Client: What is the target?

Consultant: It is NuoE, a subunit of the respiratory enzyme NADH-quinone oxidoreductase. The site combines helical surfaces and loops with a few strands, and the binder is a 63-residue helical minibinder.

Client: Here is the target sequence: MTNVSEIRKKTKLIVKKYSGDKSALIAVLQDIQEAFNYLPKDALATAAKALGIPVSRVYEVATFYTAFSLKPRGEHVVKICMGTACHVRGAAAIQDKMERTLCIKPGETTPDRKFSLETVNCVGACALGPVVVINTEYHGQMTMAKVDKIIGKLKEGGAQS

And the starting binder: GPDREEIREIMDRILERAQYGKKEESLKKFKKFKKRMKKSKDYKKFEEEMKEIMFALEARVAR

Backbone model:
Amino acid sequence: MTNVSEIRKKTKLIVKKYSGDKSALIAVLQDIQEAFNYLPKDALATAAKALGIPVSRVYEVATFYTAFSLKPRGEHVVKICMGTACHVRGAAAIQDKMERTLCIKPGETTPDRKFSLETVNCVGACALGPVVVINTEYHGQMTMAKVDKIIGKLKEGGAQS
Amino acid sequence: GPDREEIREIMDRILERAQYGKKEESLKKFKKFKKRMKKSKDYKKFEEEMKEIMFALEARVAR
């Protein structure tokens, strides 16, 4: 669990990286989310102060784009591509399988905070559909068996080493 | 032209791709989109958002 002092320190460094440029708001939010896996309230307040903009403007931007999350997310963020090409190739069945396997719906996080499930629009790899992205790793040509294999491996990740 | 919701979805999709791995492709795609939008009457409605998105995409490519 990251404390408030660490959140503020990292956020100030992120804003300083962009020289406090107000045009960097989205870049700052992306870096915050990479650092903390979501947008903590204290990070957003710190960013607003450091950039010299109203906190209401920060929240307006943070809530406008679905790429940002104001809620903590799991260690493994599972994104199912639901773009038209992936949908035609069976993304809905992959979504059903993920929901059953993880026991959560899109927008939710498992109780152990290991997995979050989301749906996303086109990820630019529709020819490889159905596509699932886990954090930054693309998994194409998804099948029911691949869901079990990938999720099983990730559940064992900390024990495998 | 496209309505406000459609434009937001396009910009959001480009941001998601750039954040999760396709940063150079996303920058190229956004430059094409921005060029087309500059010819549209809707450009003024989204000018600030497009500036912020361009900044973020360029910053990610420079990494």
């Amino acid at each position: 669990m990251t404390n408030v002092s660490e959140i503020r320190k990292k956020t100030k460094l992120i804003v300083k990286k962009y020289s406090g440029d107000k045009s960097a708001l989205i870049a700052v939010l992306q870096d915050i989310q990479e650092a903390f896996n979501y947008l903590p309230k204290d990070a957003l307040a710190t960013a607003a102060k450091a950039l010299g903009i109203p906190v209401s403007r920060v929240y307006e931007v943070a809530t406008f784009y679905t790429a940002f999350s104001l809620k903590p997310r799991g260690e493994h963020v599972v994104k199912i591509c639901m773009g038209t090409a992936c949908h035609v190739r069976g993304a809905a069945a992959i979504q059903d399988k993920m929901e059953r396997t993880l026991c959560i719906k899109p927008g939710e996080t498992t109780p152990d905070r290991k997995f979050s499930l989301e749906t996303v629009n086109c990820v630019g790899a529709c020819a490889l559909g159905p596509v699932v992205v886990i954090n930054t790793e693309y998994h194409g040509q998804m099948t029911m068996a691949k869901v079990d294999k990938i999720i099983g491996k990730l559940k064992e990740g900390g024990a495998q080493s | 032209g496209p309505d406000r919701e459609e434009i937001r979805e396009i910009m959001d999709r480009i941001l998601e791709r750039a954040q999760y791995g396709k940063k150079e492709e996303s920058l190229k795609k956004f430059k094409k989109f921005k060029k087309r939008m500059k010819k549209s009457k809707d450009y003024k409605k989204f000018e600030e958002e497009m500036k912020e998105i361009m900044f973020a995409l360029e910053a990610r490519v420079a990494r």

Consultant: All the structures and binding outcomes we discuss are predicted from models of the complex, not measured. Each step is compared with the reference, meaning the best design so far.

Client: Does a binder with p.Asp12Glu, p.Arg13Glu, p.Leu15Ile and p.Tyr43Phe bind less or more avidly than the starting one?

Consultant: Less avidly, by prediction. In the first helix, Glu12 keeps the aspartate's hydrogen bonds to target Thr66, but Ile15 reaches only target Tyr65, whereas leucine also meets Ile26. Position 13 loses a marginal contact, and 43 has no steady one either way. Thinner hydrophobic packing may be responsible, though the substitutions cannot be separated.

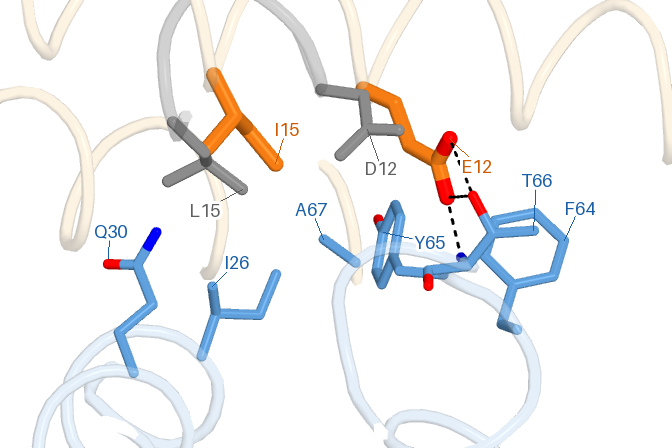
Binder p.Asp12Glu and p.Leu15Ile near target Ile26, Tyr65 and Thr66, with old side chains gray, new ones orange and target residues blue. In every panel, a dashed line is a polar contact in that particular model; only those that persist from model to model count as bonds in the text.

Client: I'm thinking about p.Ala56Gln. Is it worth it?

Consultant: Probably not; binding is predicted to fall sharply. Ala56, in the binder's third helix, sits against target Ile26 and Ala27. With glutamine, the model finds no dependable binding arrangement, which suggests that this spot has no room for a longer, polar side chain.

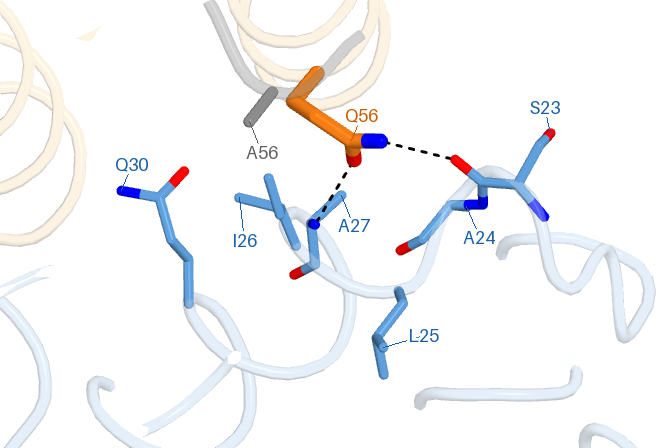
Binder p.Ala56Gln beside target Ile26 and Ala27.

Client: Should I expect p.Ala59Ile with p.Arg60Thr to boost binding?

Consultant: No, expect a steep decline. Binder Ala59 only grazes target Tyr18, while Arg60 hydrogen-bonds to target Gln30 and forms a salt bridge with Glu34. The variant cannot be placed with confidence. Threonine lacks arginine's reach and charge, and isoleucine may crowd the interface, so either could contribute.

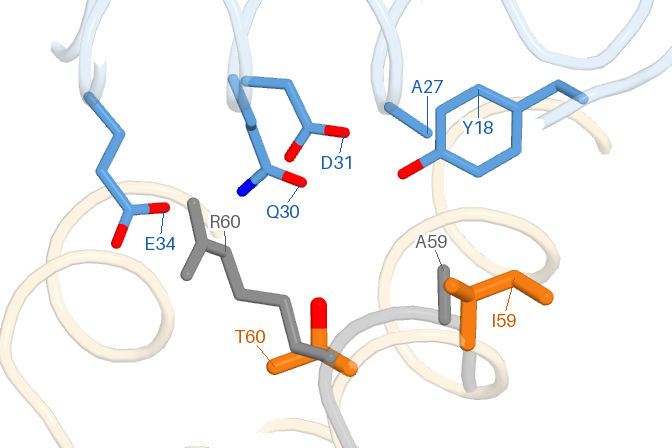
Binder p.Arg60Thr and p.Ala59Ile near target Tyr18, Gln30 and Glu34.

Client: What would you expect p.Lys23Pro to do to binding strength, if anything?

Consultant: Probably strengthen it, so this becomes the reference. Neither residue has a steady target contact, although binder Arg4 now rests against target Phe64. Position 23 begins the second helix, where proline often fits well. The benefit may lie in the binder's shape, but the contacts do not establish that.

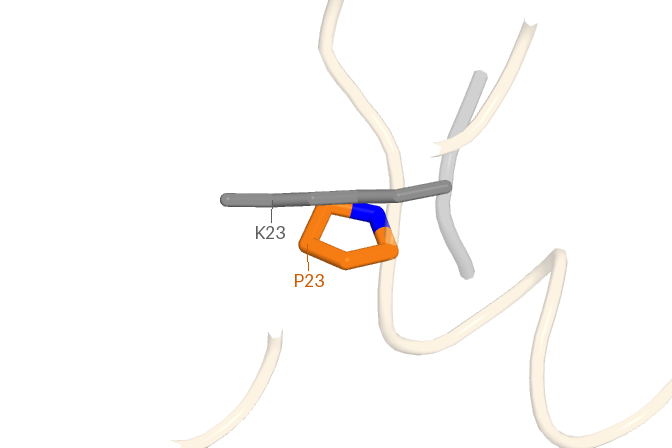
Binder p.Lys23Pro, with no target residue close enough to draw.

Client: Does p.Ile53His with p.Phe55Lys leave affinity intact?

Consultant: No, predicted affinity drops heavily. Binder Ile53 lies against target Ile26 and Tyr65, and Phe55 covers target Tyr18, Asp21, Ser23, Ala24 and Ala27. The variant has no reliable docked position. Putting polar and charged groups in place of both probably undoes the third helix's hydrophobic grip.

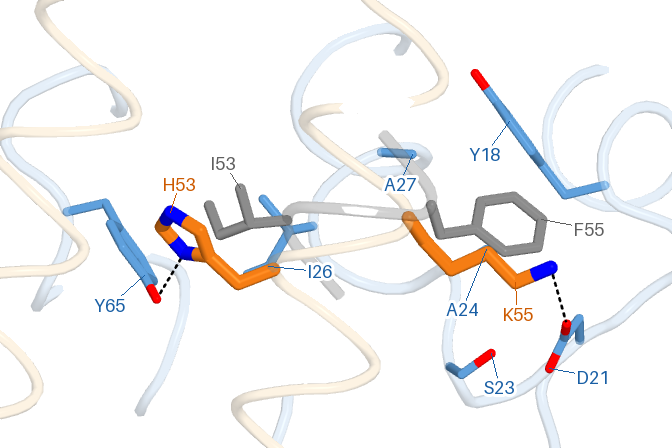
Binder p.Phe55Lys and p.Ile53His near target Tyr18, Ile26, Ala27 and Tyr65.

Client: Is binding less or more avid with p.Glu48Phe and p.Arg63Leu?

Consultant: Far less avid in the model. Binder Glu48 just brushes target Arg57, but Arg63, at the binder's tail, forms salt bridges with target Asp31 and Glu34. Leucine cannot make these, and no convincing complex emerges. I suspect the lost charge, though this pair cannot show it.

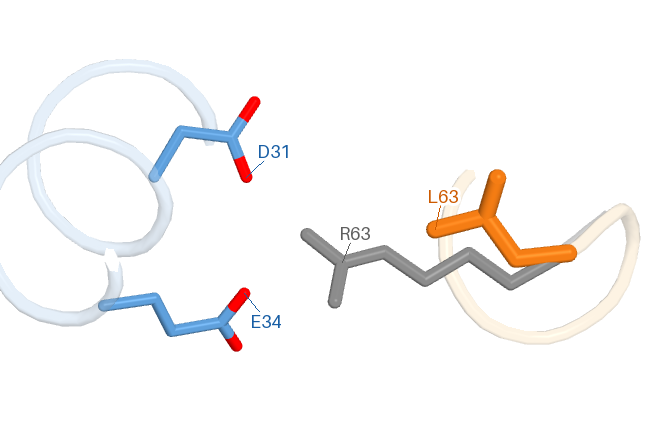
Binder p.Arg63Leu near target Asp31 and Glu34, with the variant overlaid on the earlier design's pose.

Client: Is p.Lys51Arg worth making?

Consultant: Not for binding; little change is expected, and the reference stays. Binder Lys51 leans on target Ser23, which arginine only skims. Elsewhere, binder Tyr20 gains target Val120 and binder Arg4 leaves target Phe64. The charge is conserved, and these shifts appear minor or offsetting.

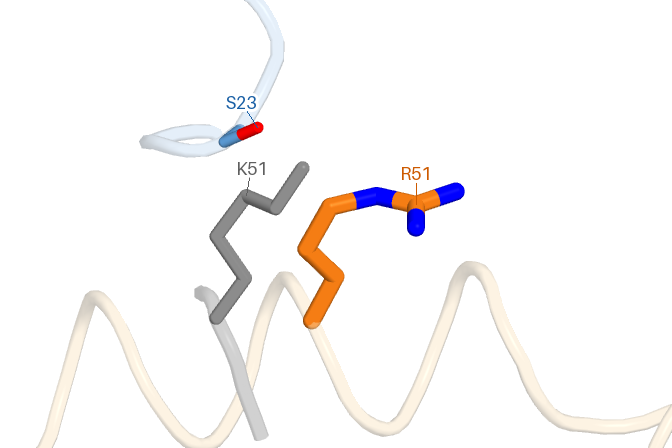
Binder p.Lys51Arg beside target Ser23.

Client: Should I expect a boost from p.Arg63Leu on its own?

Consultant: No, expect a severe decline. The binder again lacks a trustworthy pose without the arginine that bridges to target Asp31 and Glu34. This substitution is enough by itself, which suggests that the acidic patch needs a positive partner. It leaves the effect of p.Glu48Phe unknown.

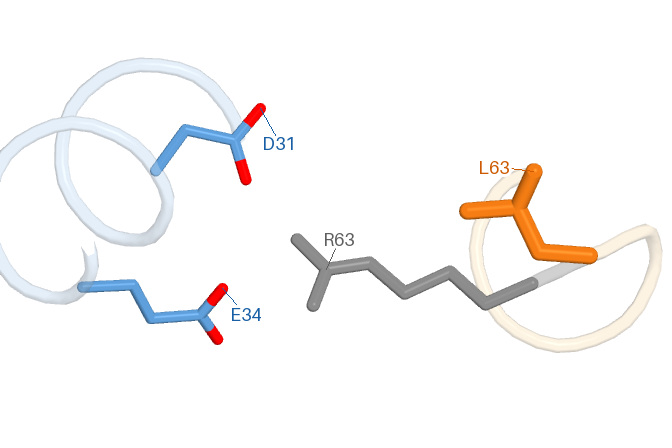
Binder p.Arg63Leu alone, overlaid on the earlier design's pose, near target Asp31 and Glu34.

Client: What would p.Tyr20Lys with p.Arg60Trp do to binding?

Consultant: Weaken it greatly, the prediction says. Binder Tyr20 lies along target Lys79 and hydrogen-bonds to it, whereas Lys20 meets target Thr136 instead, perhaps repelled by the like charge. Trp60 touches target Gln30 but gives up the salt bridge to Glu34. A new hydrogen bond from binder Gln19 to target Gln30 does not compensate. Both variants lacking Arg60 fare badly, though each carries another substitution.

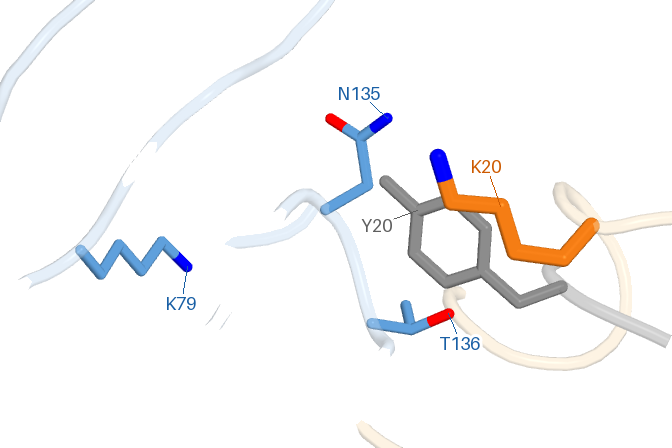
Binder p.Tyr20Lys near target Lys79, Asn135 and Thr136.

Client: Does affinity stay intact with p.Tyr20Ile and p.Ile53Leu?

Consultant: Predicted affinity actually increases, and both substitutions enter the reference. Binder Ile20 loses tyrosine's hydrogen bond to target Lys79 but still touches that residue, adds Val123, and hydrogen-bonds through its backbone to Tyr138. Leu53 keeps target Ile26 and loses Tyr65. Binder Leu15 and Glu16 gain target Phe68 and Val120 respectively, while binder Arg4 and Phe55 lose Phe64 and Asp21. The first helix may be seating better, but neither substitution can take sole credit.

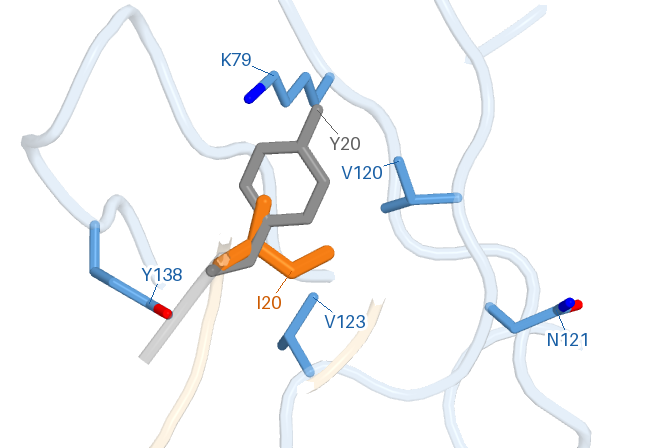
Binder p.Tyr20Ile near target Lys79, Val123 and Tyr138, with the old binder overlaid on the new pose.

Client: Does p.Glu49Gln with p.Glu52Asp make binding less or more avid?

Consultant: It is predicted to be about equally avid, so neither is kept. Both binder glutamates form salt bridges with target Arg57. Gln49 trades its bridge for contact with target Phe64, while Asp52 retains its own, along with contacts to target Ser23 and Ile26. One acidic partner for that arginine may be enough.

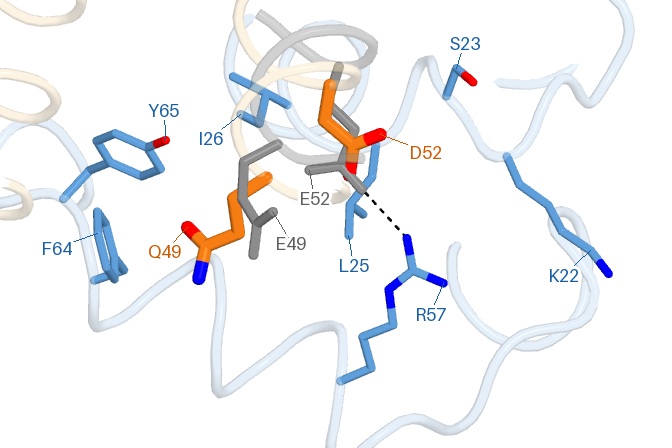
Binder p.Glu52Asp and p.Glu49Gln near target Ser23, Ile26, Arg57 and Phe64.

Client: I'm considering p.Arg63Lys. Is that worthwhile?

Consultant: Not for binding; no real change is predicted, and arginine stays. Lysine preserves the salt bridges to target Asp31 and Glu34. Set beside the leucine result, this suggests that a positive charge on a long side chain matters more than arginine's particular shape.

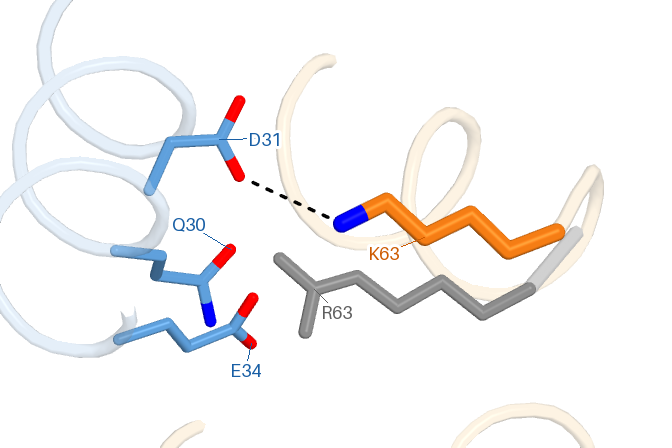
Binder p.Arg63Lys near target Gln30, Asp31 and Glu34.

Client: Should p.Asp12His with p.Ala59Tyr boost binding?

Consultant: No, expect a large decline. Binder His12 keeps the aspartate's contacts with target Tyr65 and Thr66, hydrogen bonds included. Tyr59 makes fuller contact with target Tyr18 than alanine does, and binder Arg17 gains target Val123. These contacts do not explain the loss. Both variants with a bulkier residue at 59 do poorly, but neither isolates it.

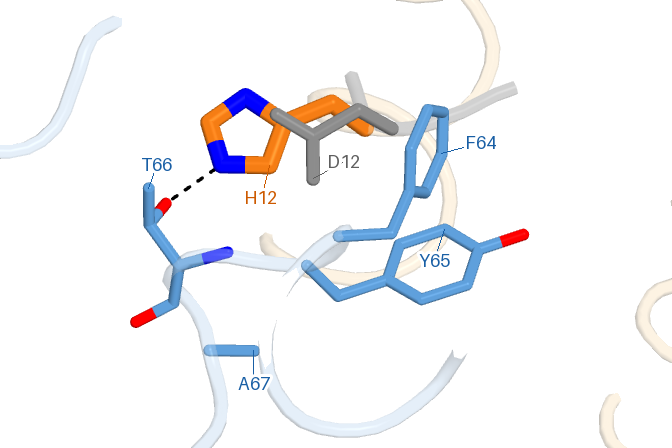
Binder p.Asp12His near target Phe64, Tyr65, Thr66 and Ala67.

Client: What do you expect from p.Arg17Leu, p.Glu49Asp, p.Lys51Arg and p.Glu52Asn together?

Consultant: Probably stronger binding, and all four join the reference. Binder Arg17 only grazes target Cys122 and Gly124, whereas Leu17 settles against Val123. Asp49 maintains the salt bridge to target Arg57; Asn52 drops its bridge but stays against Ser23 and Ile26. Arg51 again touches target Ser23 only lightly. The leucine's hydrophobic contact is a plausible contributor, though unproven, and one acid again seems sufficient.

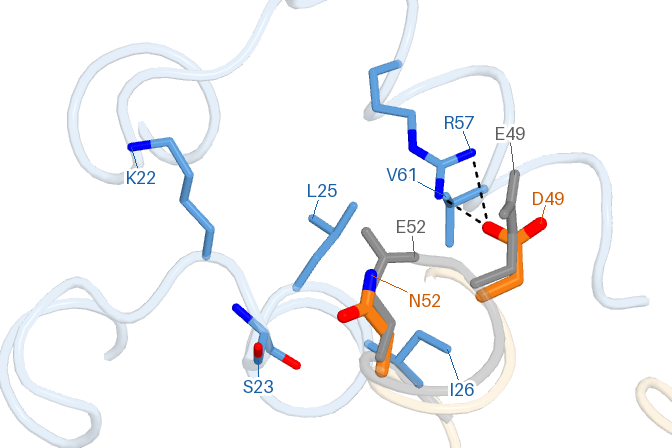
Binder p.Glu52Asn and p.Glu49Asp near target Ser23, Ile26 and Arg57.

Client: Does p.Glu16Met with p.Ser26Ala leave affinity intact?

Consultant: Affinity actually rises in the prediction, making this the reference. Binder Glu16 touches target Val120, while Met16 also reaches Thr66, Ala67 and Lys79. Its flexible, nonpolar chain seems to fill that space better. Position 26 makes no steady target contact, but alanine could help by stabilizing the second helix.

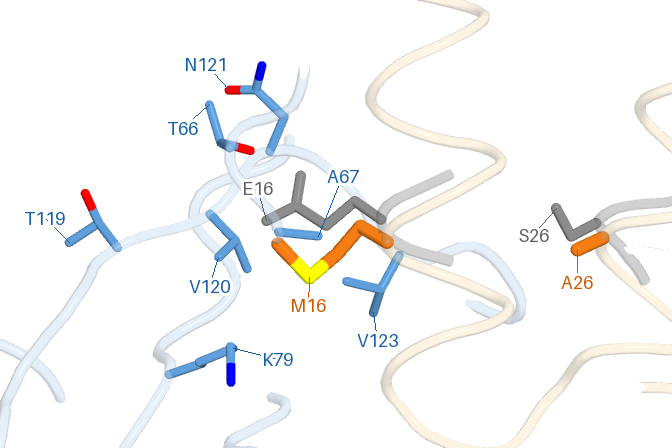
Binder p.Glu16Met and p.Ser26Ala, with target Thr66, Ala67, Lys79 and Val120.

Client: Is binding less or more avid with p.Arg8His, p.Leu15Val, p.Arg51Glu and p.Phe55Leu?

Consultant: About equally avid, by prediction, so the reference stands. Binder His8 stays against target Phe64 and adds a hydrogen bond to its backbone. Val15 keeps target Tyr65 but loses Ile26, Ala67 and Phe68. Leu55 keeps target Ser23 and Ala24 but loses Tyr18 and Ala27, and Glu51 has no steady contact. The new bond may offset the reduced packing, or the remaining interface may tolerate it. Evidently a smaller residue at 15 need not be costly.

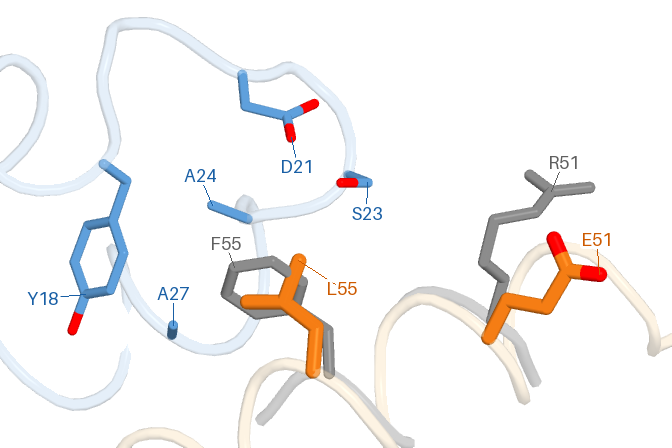
Binder p.Phe55Leu and p.Arg51Glu near target Tyr18, Ser23, Ala24 and Ala27.

Client: Which design is best overall?

Consultant: The one from the step that introduces Met16. It carries p.Glu16Met, p.Arg17Leu, p.Tyr20Ile, p.Lys23Pro, p.Ser26Ala, p.Glu49Asp, p.Lys51Arg, p.Glu52Asn and p.Ile53Leu. It is predicted to bind far better than the start, with a confidently modelled interface.

Its sequence is: GPDREEIREIMDRILMLAQIGKPEEALKKFKKFKKRMKKSKDYKKFEEDMRNLMFALEARVAR

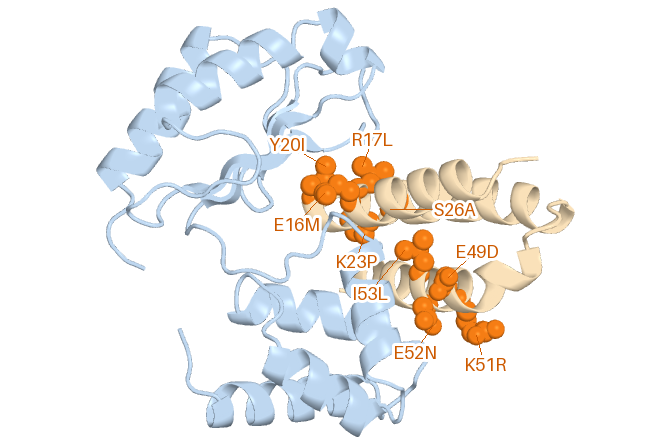
The final complex, with the target pale blue, the binder pale orange and side chains that differ from the start as orange spheres.

Client: So what does this target want from a binder?

Consultant: The predictions favor two hydrophobic contact surfaces with well-placed polar partners. On the binder's first helix, Leu15, Met16 and Ile20 cover a surface running from target Ile26 and Tyr65 to Val120, Val123 and Tyr138, while Asp12 hydrogen-bonds to target Thr66. On the third helix, they favor a small residue at 56 against target Ile26 and Ala27, with nonpolar side chains at 53 and 55.

They also favor arginine or lysine at binder position 63, facing target Asp31 and Glu34, and an acid at 49 or 52 for target Arg57. Proline at binder position 23 helps, apparently indirectly.

The clearest things to avoid are glutamine at 56 and leucine at 63. Less certainly, because the substitutions come in pairs, the predictions disfavor polar residues at 53 and 55, lysine at 20, bulk at 59, and replacing Arg60, although that arginine has no steady target contact in the final model.